Fitting a minibinder to a plant ELMO domain protein

The surface this binder covers is made of several helices and the loops beside them, one rich in glycine, with hydrophobic, polar and charged side chains all on offer. It belongs to an ELMO domain-containing protein from flowering plants (Mesangiospermae).

The target sequence, which may be one domain of the protein: MGWQGPDPSTDFRGGGFISLENLIFFAQKYPESFQRLLHKQDGTRAEWEYPFAVAGINISFLLAQMLDLQSGKPTSLAGIRFLEWLGEDERAFDNLYCVAFQMLDAQWLAKRASYMDFNDVLKSTRTQLERELALEDVFGVRDLPAYNLLRR

The starting binder, with 84 residues and four helices: NSLMEALIKELSKFDKSDQKNYYKFIKAAEAEDDDDDDSSGRKSRRKRQARSRLFKILSFFFGHFNVSEVESKLEQLLKLLNQL

Predicted complex (target, then binder):
Amino acid sequence: MGWQGPDPSTDFRGGGFISLENLIFFAQKYPESFQRLLHKQDGTRAEWEYPFAVAGINISFLLAQMLDLQSGKPTSLAGIRFLEWLGEDERAFDNLYCVAFQMLDAQWLAKRASYMDFNDVLKSTRTQLERELALEDVFGVRDLPAYNLLRR
Amino acid sequence: NSLMEALIKELSKFDKSDQKNYYKFIKAAEAEDDDDDDSSGRKSRRKRQARSRLFKILSFFFGHFNVSEVESKLEQLLKLLNQL
């Protein structure tokens, strides 16, 4: 027995708790967009589609890494702009999460990806997010070109 | 309930190494408090608000939660999924 915590059954070490918050926000604020992603899992798109839960958890961490949030003073343009947005919108992270999820789904379809390609789709999603965050006419999450995916 | 089971399974994959990130986050938050209050008024308030909100986000990434808190969030999500 190599347990090192006080009680494993009562201590959730969830780095993914943020993802539960993000998913609840997504379902509440953009229910039609959220439902379309769910139907993708239940519909005619093949059973080889990426698992919703895997995407739901991994997108939160993709964003934290991309924005370098743990440093407290990110130096990239993406991180700096995000912190400025967060100063004016407490839901900036949640809204960006929703955009990123839709962007991942769009990237998946554009690449005609299989389940084996999920990490490559995460990488291309990060690249496209960084590209949109660098655009001069973007002043908040709602200005991102990919924000329009939430309106479909 | 298969989506909820998949979420629980995926959540269980995170490990204890997140403590180093939490410690780094705490030290960064302490440094920000010392610097901003002395230098300017209005822009300092926006920076403090962004920092406070960032702290909340990071606490959801690296904090510790009891089982009851996680179950409450999962039940909330399940309720929303049943409406969709």
């Amino acid at each position: 027995m190599g347990w090192q915590g006080p009680d494993p059954s009562t201590d959730f070490r969830g780095g993914g708790f943020i993802s539960l918050e993000n998913l609840i926000f997504f379902a509440q604020k953009y229910p039609e967009s959220f439902q379309r992603l769910l139907h993708k899992q239940d519909g005619t798109r093949a059973e080889w589609e990426y698992p919703f839960a895997v995407a739901g958890i991994n997108i939160s961490f993709l964003l934290a890494q991309m924005l370098d949030l743990q440093s407290g003073k990110p130096t990239s343009l993406a991180g700096i702009r995000f912190l400025e947005w967060l100063g004016e919108d407490e839901r900036a992270f949640d809204n960006l999460y929703c955009v990123a999820f839709q962007m991942l789904d769009a990237q998946w379809l554009a690449k005609r990806a299989s389940y084996m390609d999920f990490n490559d789709v995460l990488k291309s999603t990060r690249t496209q997010l960084e590209r949109e965050l660098a655009l001069e006419d973007v002043f908040g999450v709602r200005d991102l070109p990919a924000y329009n995916l939430l309106r479909r | 309930n298969s989506l909820m089971e998949a979420l629980i399974k995926e959540l269980s994959k995170f490990d204890k190494s997140d403590q180093k990130n939490y410690y780094k986050f705490i030290k960064a938050a302490e440094a920000e408090d010392d610097d901003d209050d002395d230098s300017s008024g209005r822009k300092s308030r926006r920076k403090r608000q962004a920092r406070s909100r960032l702290f909340k986000i990071l606490s959801f990434f690296f904090g510790h939660f009891n089982v009851s808190e996680v179950e409450s969030k999962l039940e909330q999500l399940l309720k929303l999924l049943n409406q969709l």

Every structure and every change in binding described here comes from a computer model judging predicted interfaces, with nothing measured. Each mutant is made from the running best, initially the starting binder, and compared with it.

1. What happens with E10->D and L77->R? In binder helix 1, E10 touches target V54 and I57 and hydrogen-bonds to N58; in helix 4, L77 rests on target L23 and I24. Prediction: The pair is computed to be strongly unfavorable, with no reliable bound arrangement. Aspartate may fall short of its partner, and arginine brings charge to a hydrophobic patch, so either could be responsible.

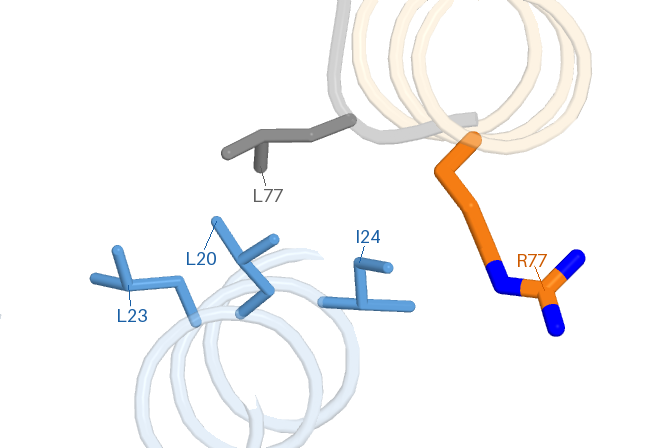
L77->R overlaid on the earlier pose near target L20, L23 and I24, with the old side chain gray, the new one orange and target residues blue. Each close-up shows one of several predicted models, with close polar atoms joined by dashes; the text counts only contacts that most of the models share.

2. How do Q49->H and L84->I fare? Q49 in binder helix 3 grazes target G87, while the terminal L84 touches target P31 and F34 and makes a backbone hydrogen bond to Q35. Prediction: This mutant comes out about level and is not kept. Both new residues preserve those contacts, and isoleucine also leans on target Q35, suggesting a largely equivalent fit.

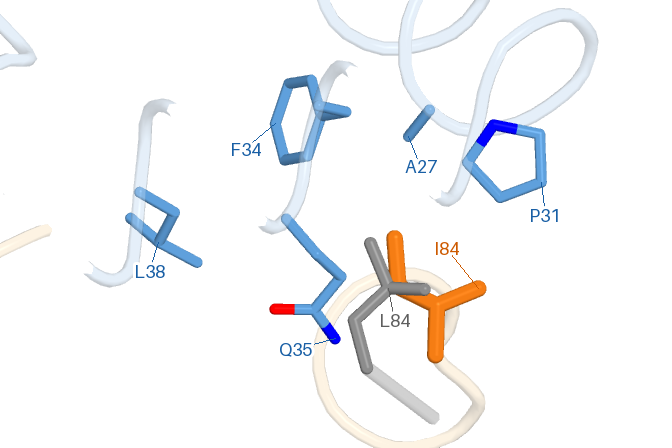
L84->I beside target P31, F34 and Q35.

3. What does L54->E do? This leucine in binder helix 3 sits against target L69 and L83. Prediction: The mutant comes out far behind. The binder shifts, and the glutamate now touches target P51 and F52 and hydrogen-bonds to the backbone of F52 and A53. A carboxylate is probably too costly to bury where the leucine sits.

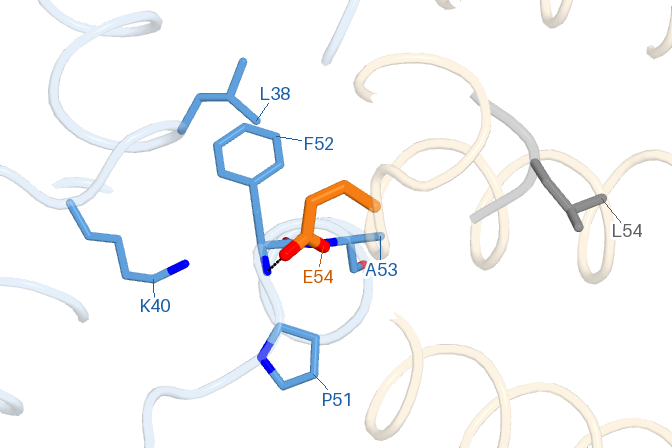
L54->E near target P51, F52 and A53, with the old binder overlaid on the new pose.

4. What follows from F61->Q? Binder F61, in helix 3, contacts target I18, S60, F61, A64 and F93. Prediction: The replacement is computed to be favorable and gives the new running best. Glutamine keeps the contacts with target I18, S60 and F61, and its backbone hydrogen-bonds to that of target G16. A slimmer, more flexible side chain may let the main chain settle against the glycine-rich loop.

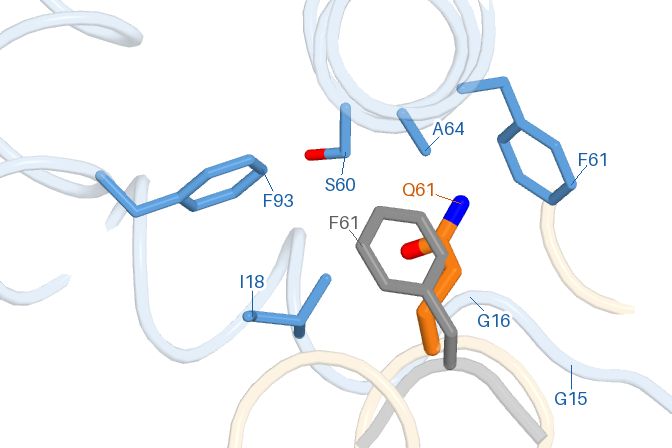
F61->Q among target G16, I18, S60 and F61.

5. What about I57->W with L84->Y? In binder helix 3, I57 nestles among target I18, F82, L86 and F93; binder L84 touches target F34. Prediction: Together they come out far behind, and the model cannot place the binder with confidence. Tryptophan may overfill the hydrophobic pocket, though the tyrosine's share is unknown.

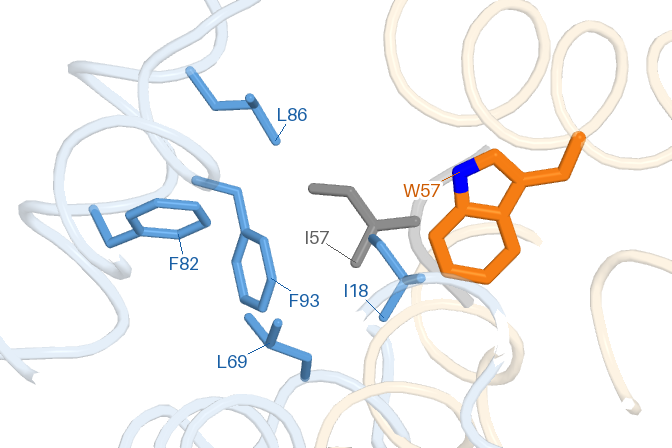
I57->W overlaid on the earlier pose among target I18, F82, L86 and F93.

6. Where do L11->Q and L81->Y lead? L11 in binder helix 1 contacts target F12, G16, L20 and I57, with a backbone hydrogen bond to G15. L81 in helix 4 touches target F34. Prediction: The combination is computed to be very unfavorable. Glutamine trades its packing for a hydrogen bond to the backbone of target R13, and tyrosine meets target L38. Losing the hydrophobic cluster around binder position 11 is a plausible cause.

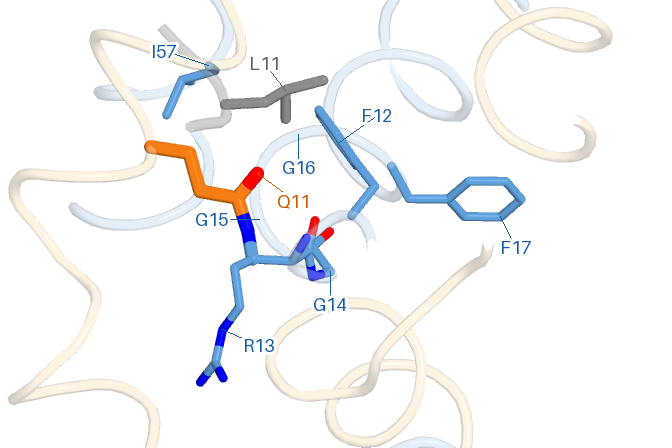
L11->Q near target F12, R13, G16 and I57.

7. How does the interface respond to E32->D and F60->M? E32 in binder helix 2 brushes target K73. F60 in helix 3 lies on target F17, I18 and E21, making backbone hydrogen bonds with the first two. Prediction: The effect is computed to be neutral, and the running best stays. Aspartate forms a salt bridge with target K73, while methionine retains the phenylalanine's contacts, so the ring appears dispensable.

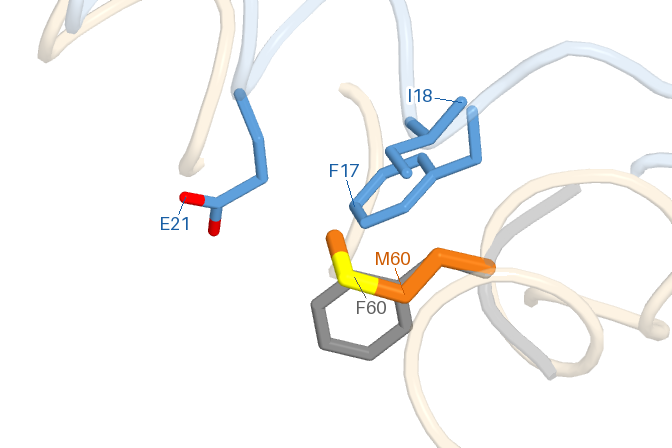
F60->M beside target F17, I18 and E21.

8. What comes of I57->M plus Q61->K? Binder I57 touches target I18, F82, L86 and F93; binder Q61 touches target I18, S60 and F61 and bonds to the G16 backbone. Prediction: This mutant falls far behind, with no dependable pose. Lysine may put a charge somewhere too sheltered, or flexible methionine may fill the pocket less well than branched isoleucine.

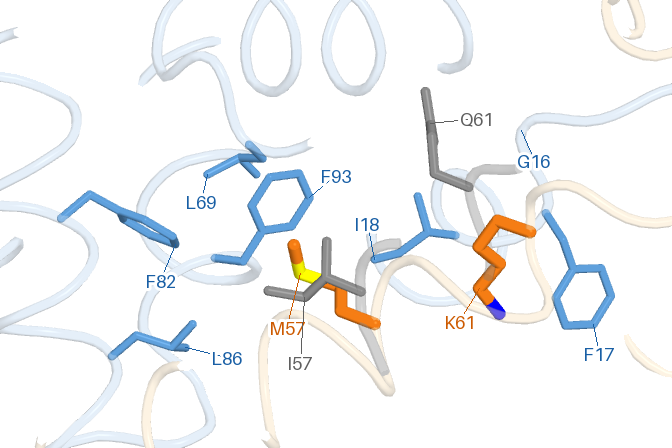
Q61->K and I57->M overlaid on the earlier pose near target G16, I18, L86 and F93.

9. What happens with F14->E and L84->N? F14, in the loop after binder helix 1, touches target G15 and F61, and binder L84 touches target F34. Prediction: The pair comes out ahead and joins the running best. Glutamate only skims target R13 and G14, and asparagine rests on target Q35. Elsewhere, binder L3 and I8 gain contacts with target F52 and F12, respectively, and binder K16 hydrogen-bonds to target N58. Better seating of helix 1 may explain the gain, though neither replacement can claim it alone.

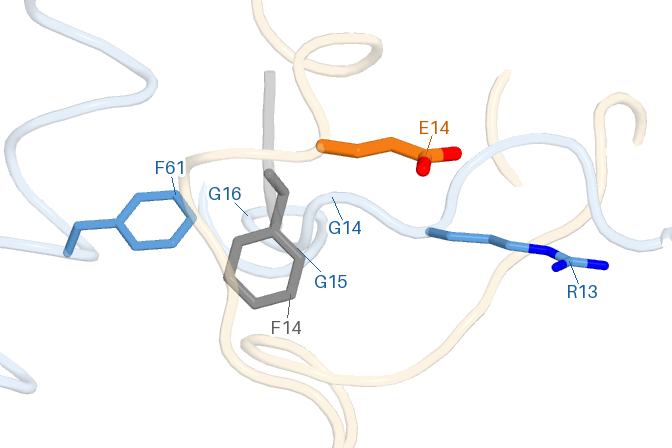
F14->E near target R13, G14, G15 and F61.

10. How do A28->V and E32->Q compare? In binder helix 2, A28 has no lasting contact, while E32 forms a salt bridge with target K73 in the current structure. Prediction: The mutant is computed to be unfavorable. Valine just reaches target S71 and G72, and glutamine loses hold of target K73. The missing charge pair is a likely reason, but the added bulk could also matter.

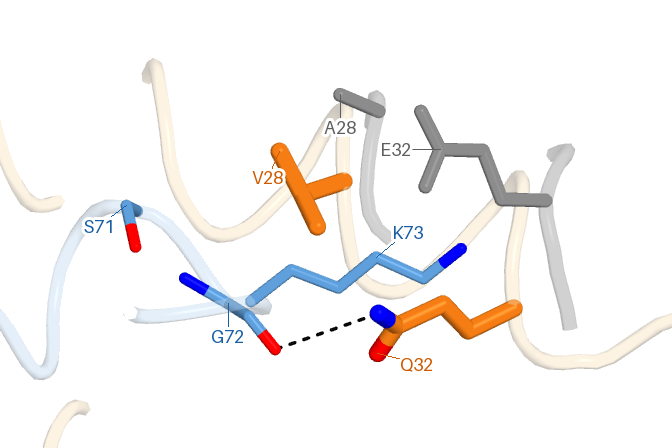
A28->V and E32->Q beside target S71, G72 and K73.

11. What does K13->Y change? This binder loop lysine makes only glancing contact with target G14. Prediction: Tyrosine puts the design far behind. It finds no stable partner, binder I8 leaves target F12, and binder E10 and K16 both lose their hydrogen bonds to target N58. The residue's own contacts do not explain the drop; an altered loop shape might.

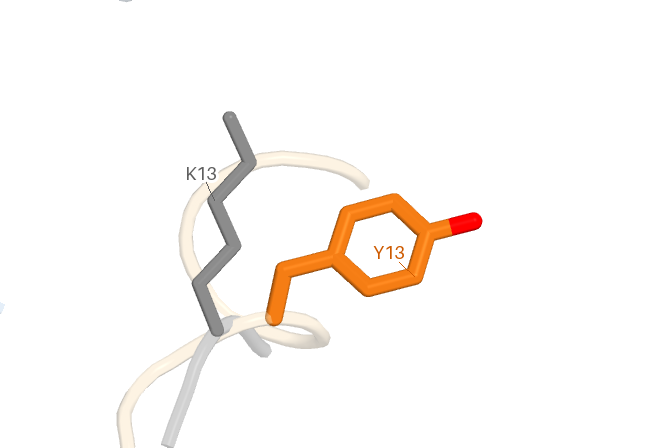
K13->Y, with no target residue near enough to draw.

12. What about L58->V with F60->K? In binder helix 3, L58 touches target L69, and F60 lies along target F17, I18 and E21. Prediction: The two come out about even with the running best and are not carried forward. Valine still reaches target L69. Lysine keeps the backbone hydrogen bonds to target F17 and I18 and adds a salt bridge to E21, suggesting that the main chain matters most at binder position 60.

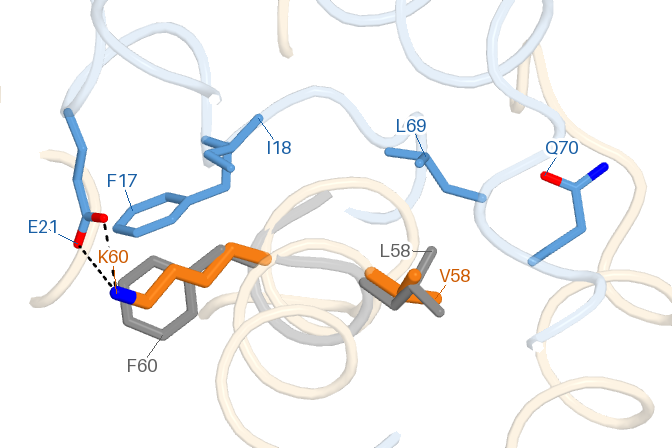
F60->K and L58->V near target F17, I18, E21 and L69.

13. How does S68->D fare? S68, in binder helix 4, has no persistent contact with the target. Prediction: The replacement is computed to make little difference and is left out. Aspartate has no steady partner either, so its charge probably stays in water.

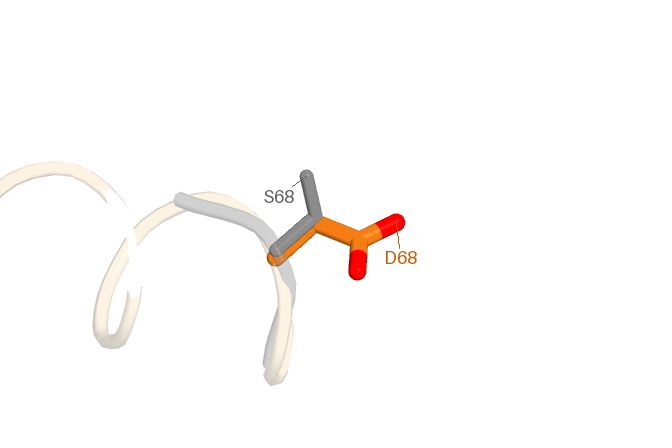
S68->D, with no target residue within drawing range.

14. What follows from L11->S? Binder L11 sits among target F12, G16, L20 and I57. Prediction: On its own, this replacement is computed to be strongly unfavorable. Serine keeps only target F12, and binder K16 loses target N58 and F61. A small polar group probably leaves the hydrophobic site unfilled, in line with the glutamine in mutant 6.

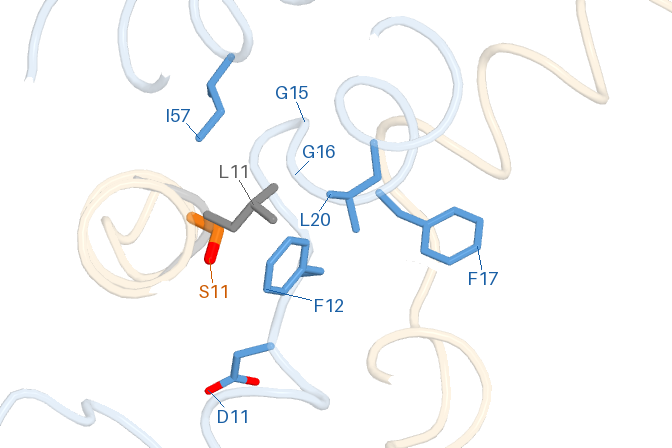
L11->S among target F12, G16, L20 and I57.

15. What does F62->I do? F62, in binder helix 3, lies against target F61, A64 and Q70. Prediction: The mutant comes out behind by a wide margin. Isoleucine merely brushes target G14 and G15, and the hydrogen bonds from binder E10 and K16 to target N58 disappear. Hydrophobicity alone seems insufficient here, perhaps because the site needs the ring's reach and flat face.

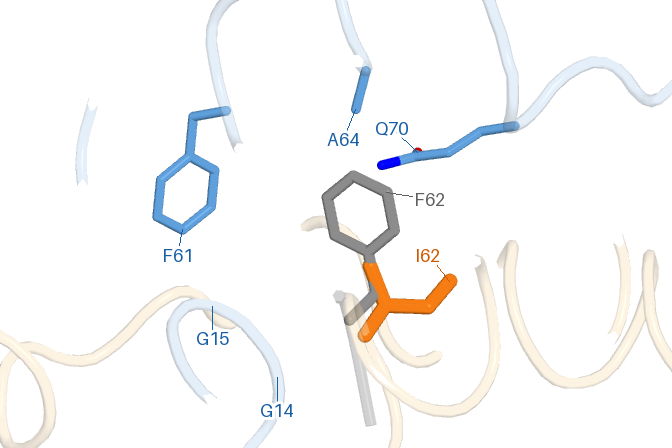
F62->I near target G14, G15, F61, A64 and Q70.

16. Where do E10->S and Y23->K lead? Binder E10 lies on target V54 and I57 and hydrogen-bonds to N58, while Y23 in binder helix 2 has no regular partner on the target. Prediction: This pair lands far behind. The binder shifts, and neither new residue holds a target contact. As in mutant 1, a shorter side chain at position 10 may lack reach, although losing the tyrosine could also disturb the binder's fold.

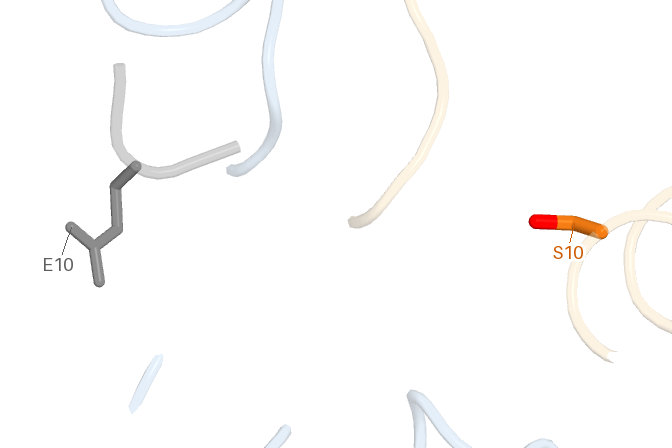
E10->S, with the old binder overlaid on the new pose and no target residue close enough to show.

17. What comes of L11->F and F65->I? Binder L11 contacts target F12, G16, L20 and I57. F65, in the loop before binder helix 4, touches target F17 and shares a backbone hydrogen bond with target F12. Prediction: The result is computed to be highly unfavorable, and no trustworthy pose emerges. Phenylalanine may crowd the leucine's site, or isoleucine may distort the loop's backbone pairing.

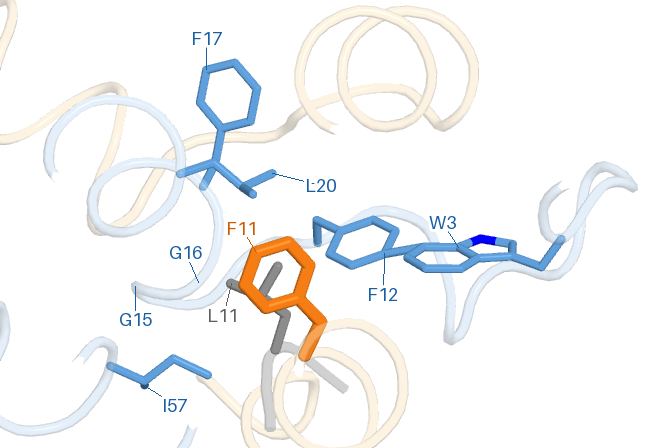
L11->F among target F12, G16, L20 and I57.

18. How do Q49->R and K56->R fare? In binder helix 3, Q49 lightly touches target G87, and K56 has no consistent contact. Prediction: The mutant comes out roughly level, leaving the running best unchanged. Binder R49 bonds to the backbone of target G87 and forms a salt bridge with target E88, while binder R56 pairs with target E21. Such bridges may earn little because water competes for exposed charges.

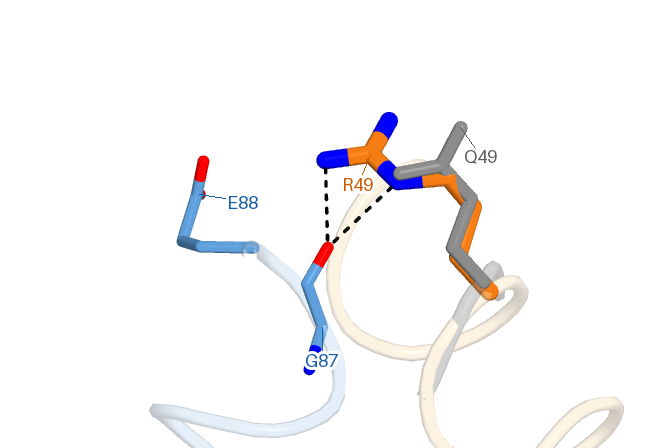
Q49->R beside target G87 and E88.

The best design overall is mutant 9, which carries F14->E, F61->Q and L84->N. It comes out far ahead of the starting binder in the prediction, with a confidently modelled interface.

Its sequence: NSLMEALIKELSKEDKSDQKNYYKFIKAAEAEDDDDDDSSGRKSRRKRQARSRLFKILSFQFGHFNVSEVESKLEQLLKLLNQN

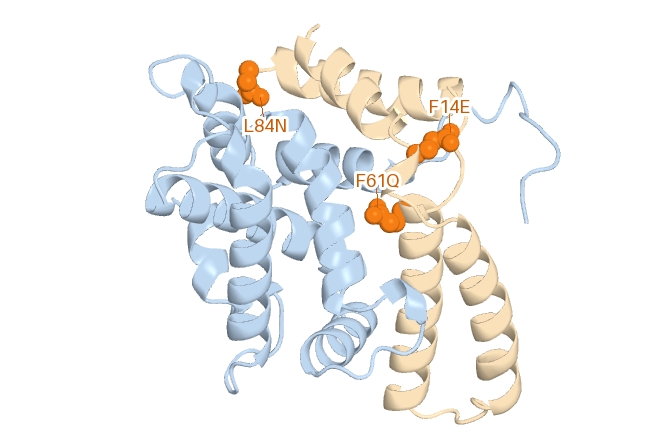
The whole final complex, with the target pale blue, the binder pale orange and the side chains that differ from the start as orange spheres.

So what does this target want from a binder? The predictions favor hydrophobic side chains of a particular size and shape. The clearest cases, each tested by a single replacement, are binder L11 against target F12, L20 and I57, binder L54 against target L69 and L83, and binder F62 against target F61, A64 and Q70. Paired replacements suggest also keeping binder I57 in its pocket and binder L77 on target L23 and I24.

Among polar contacts, the predictions favor glutamine at binder position 61, which in the final model hydrogen-bonds to target S60 as well as the G16 backbone. They also lean toward a long glutamate at position 10 reaching target N58 and an acidic residue at position 32 facing target K73, though both ideas rest on double mutants. Binder position 60 keeps its backbone hydrogen bonds as phenylalanine, methionine or lysine, and the polar pair of binder E14 and N84 is favored together.

The models argue against charge or polar groups in place of binder L54 or L11, against trading the F62 ring for isoleucine and, less certainly, against extra bulk at binder positions 11 and 57 or lysine at 61. Extra surface salt bridges bring no clear predicted gain. The loop after binder helix 1 deserves care, since even K13, which hardly meets the target, cannot become tyrosine without a large computed loss.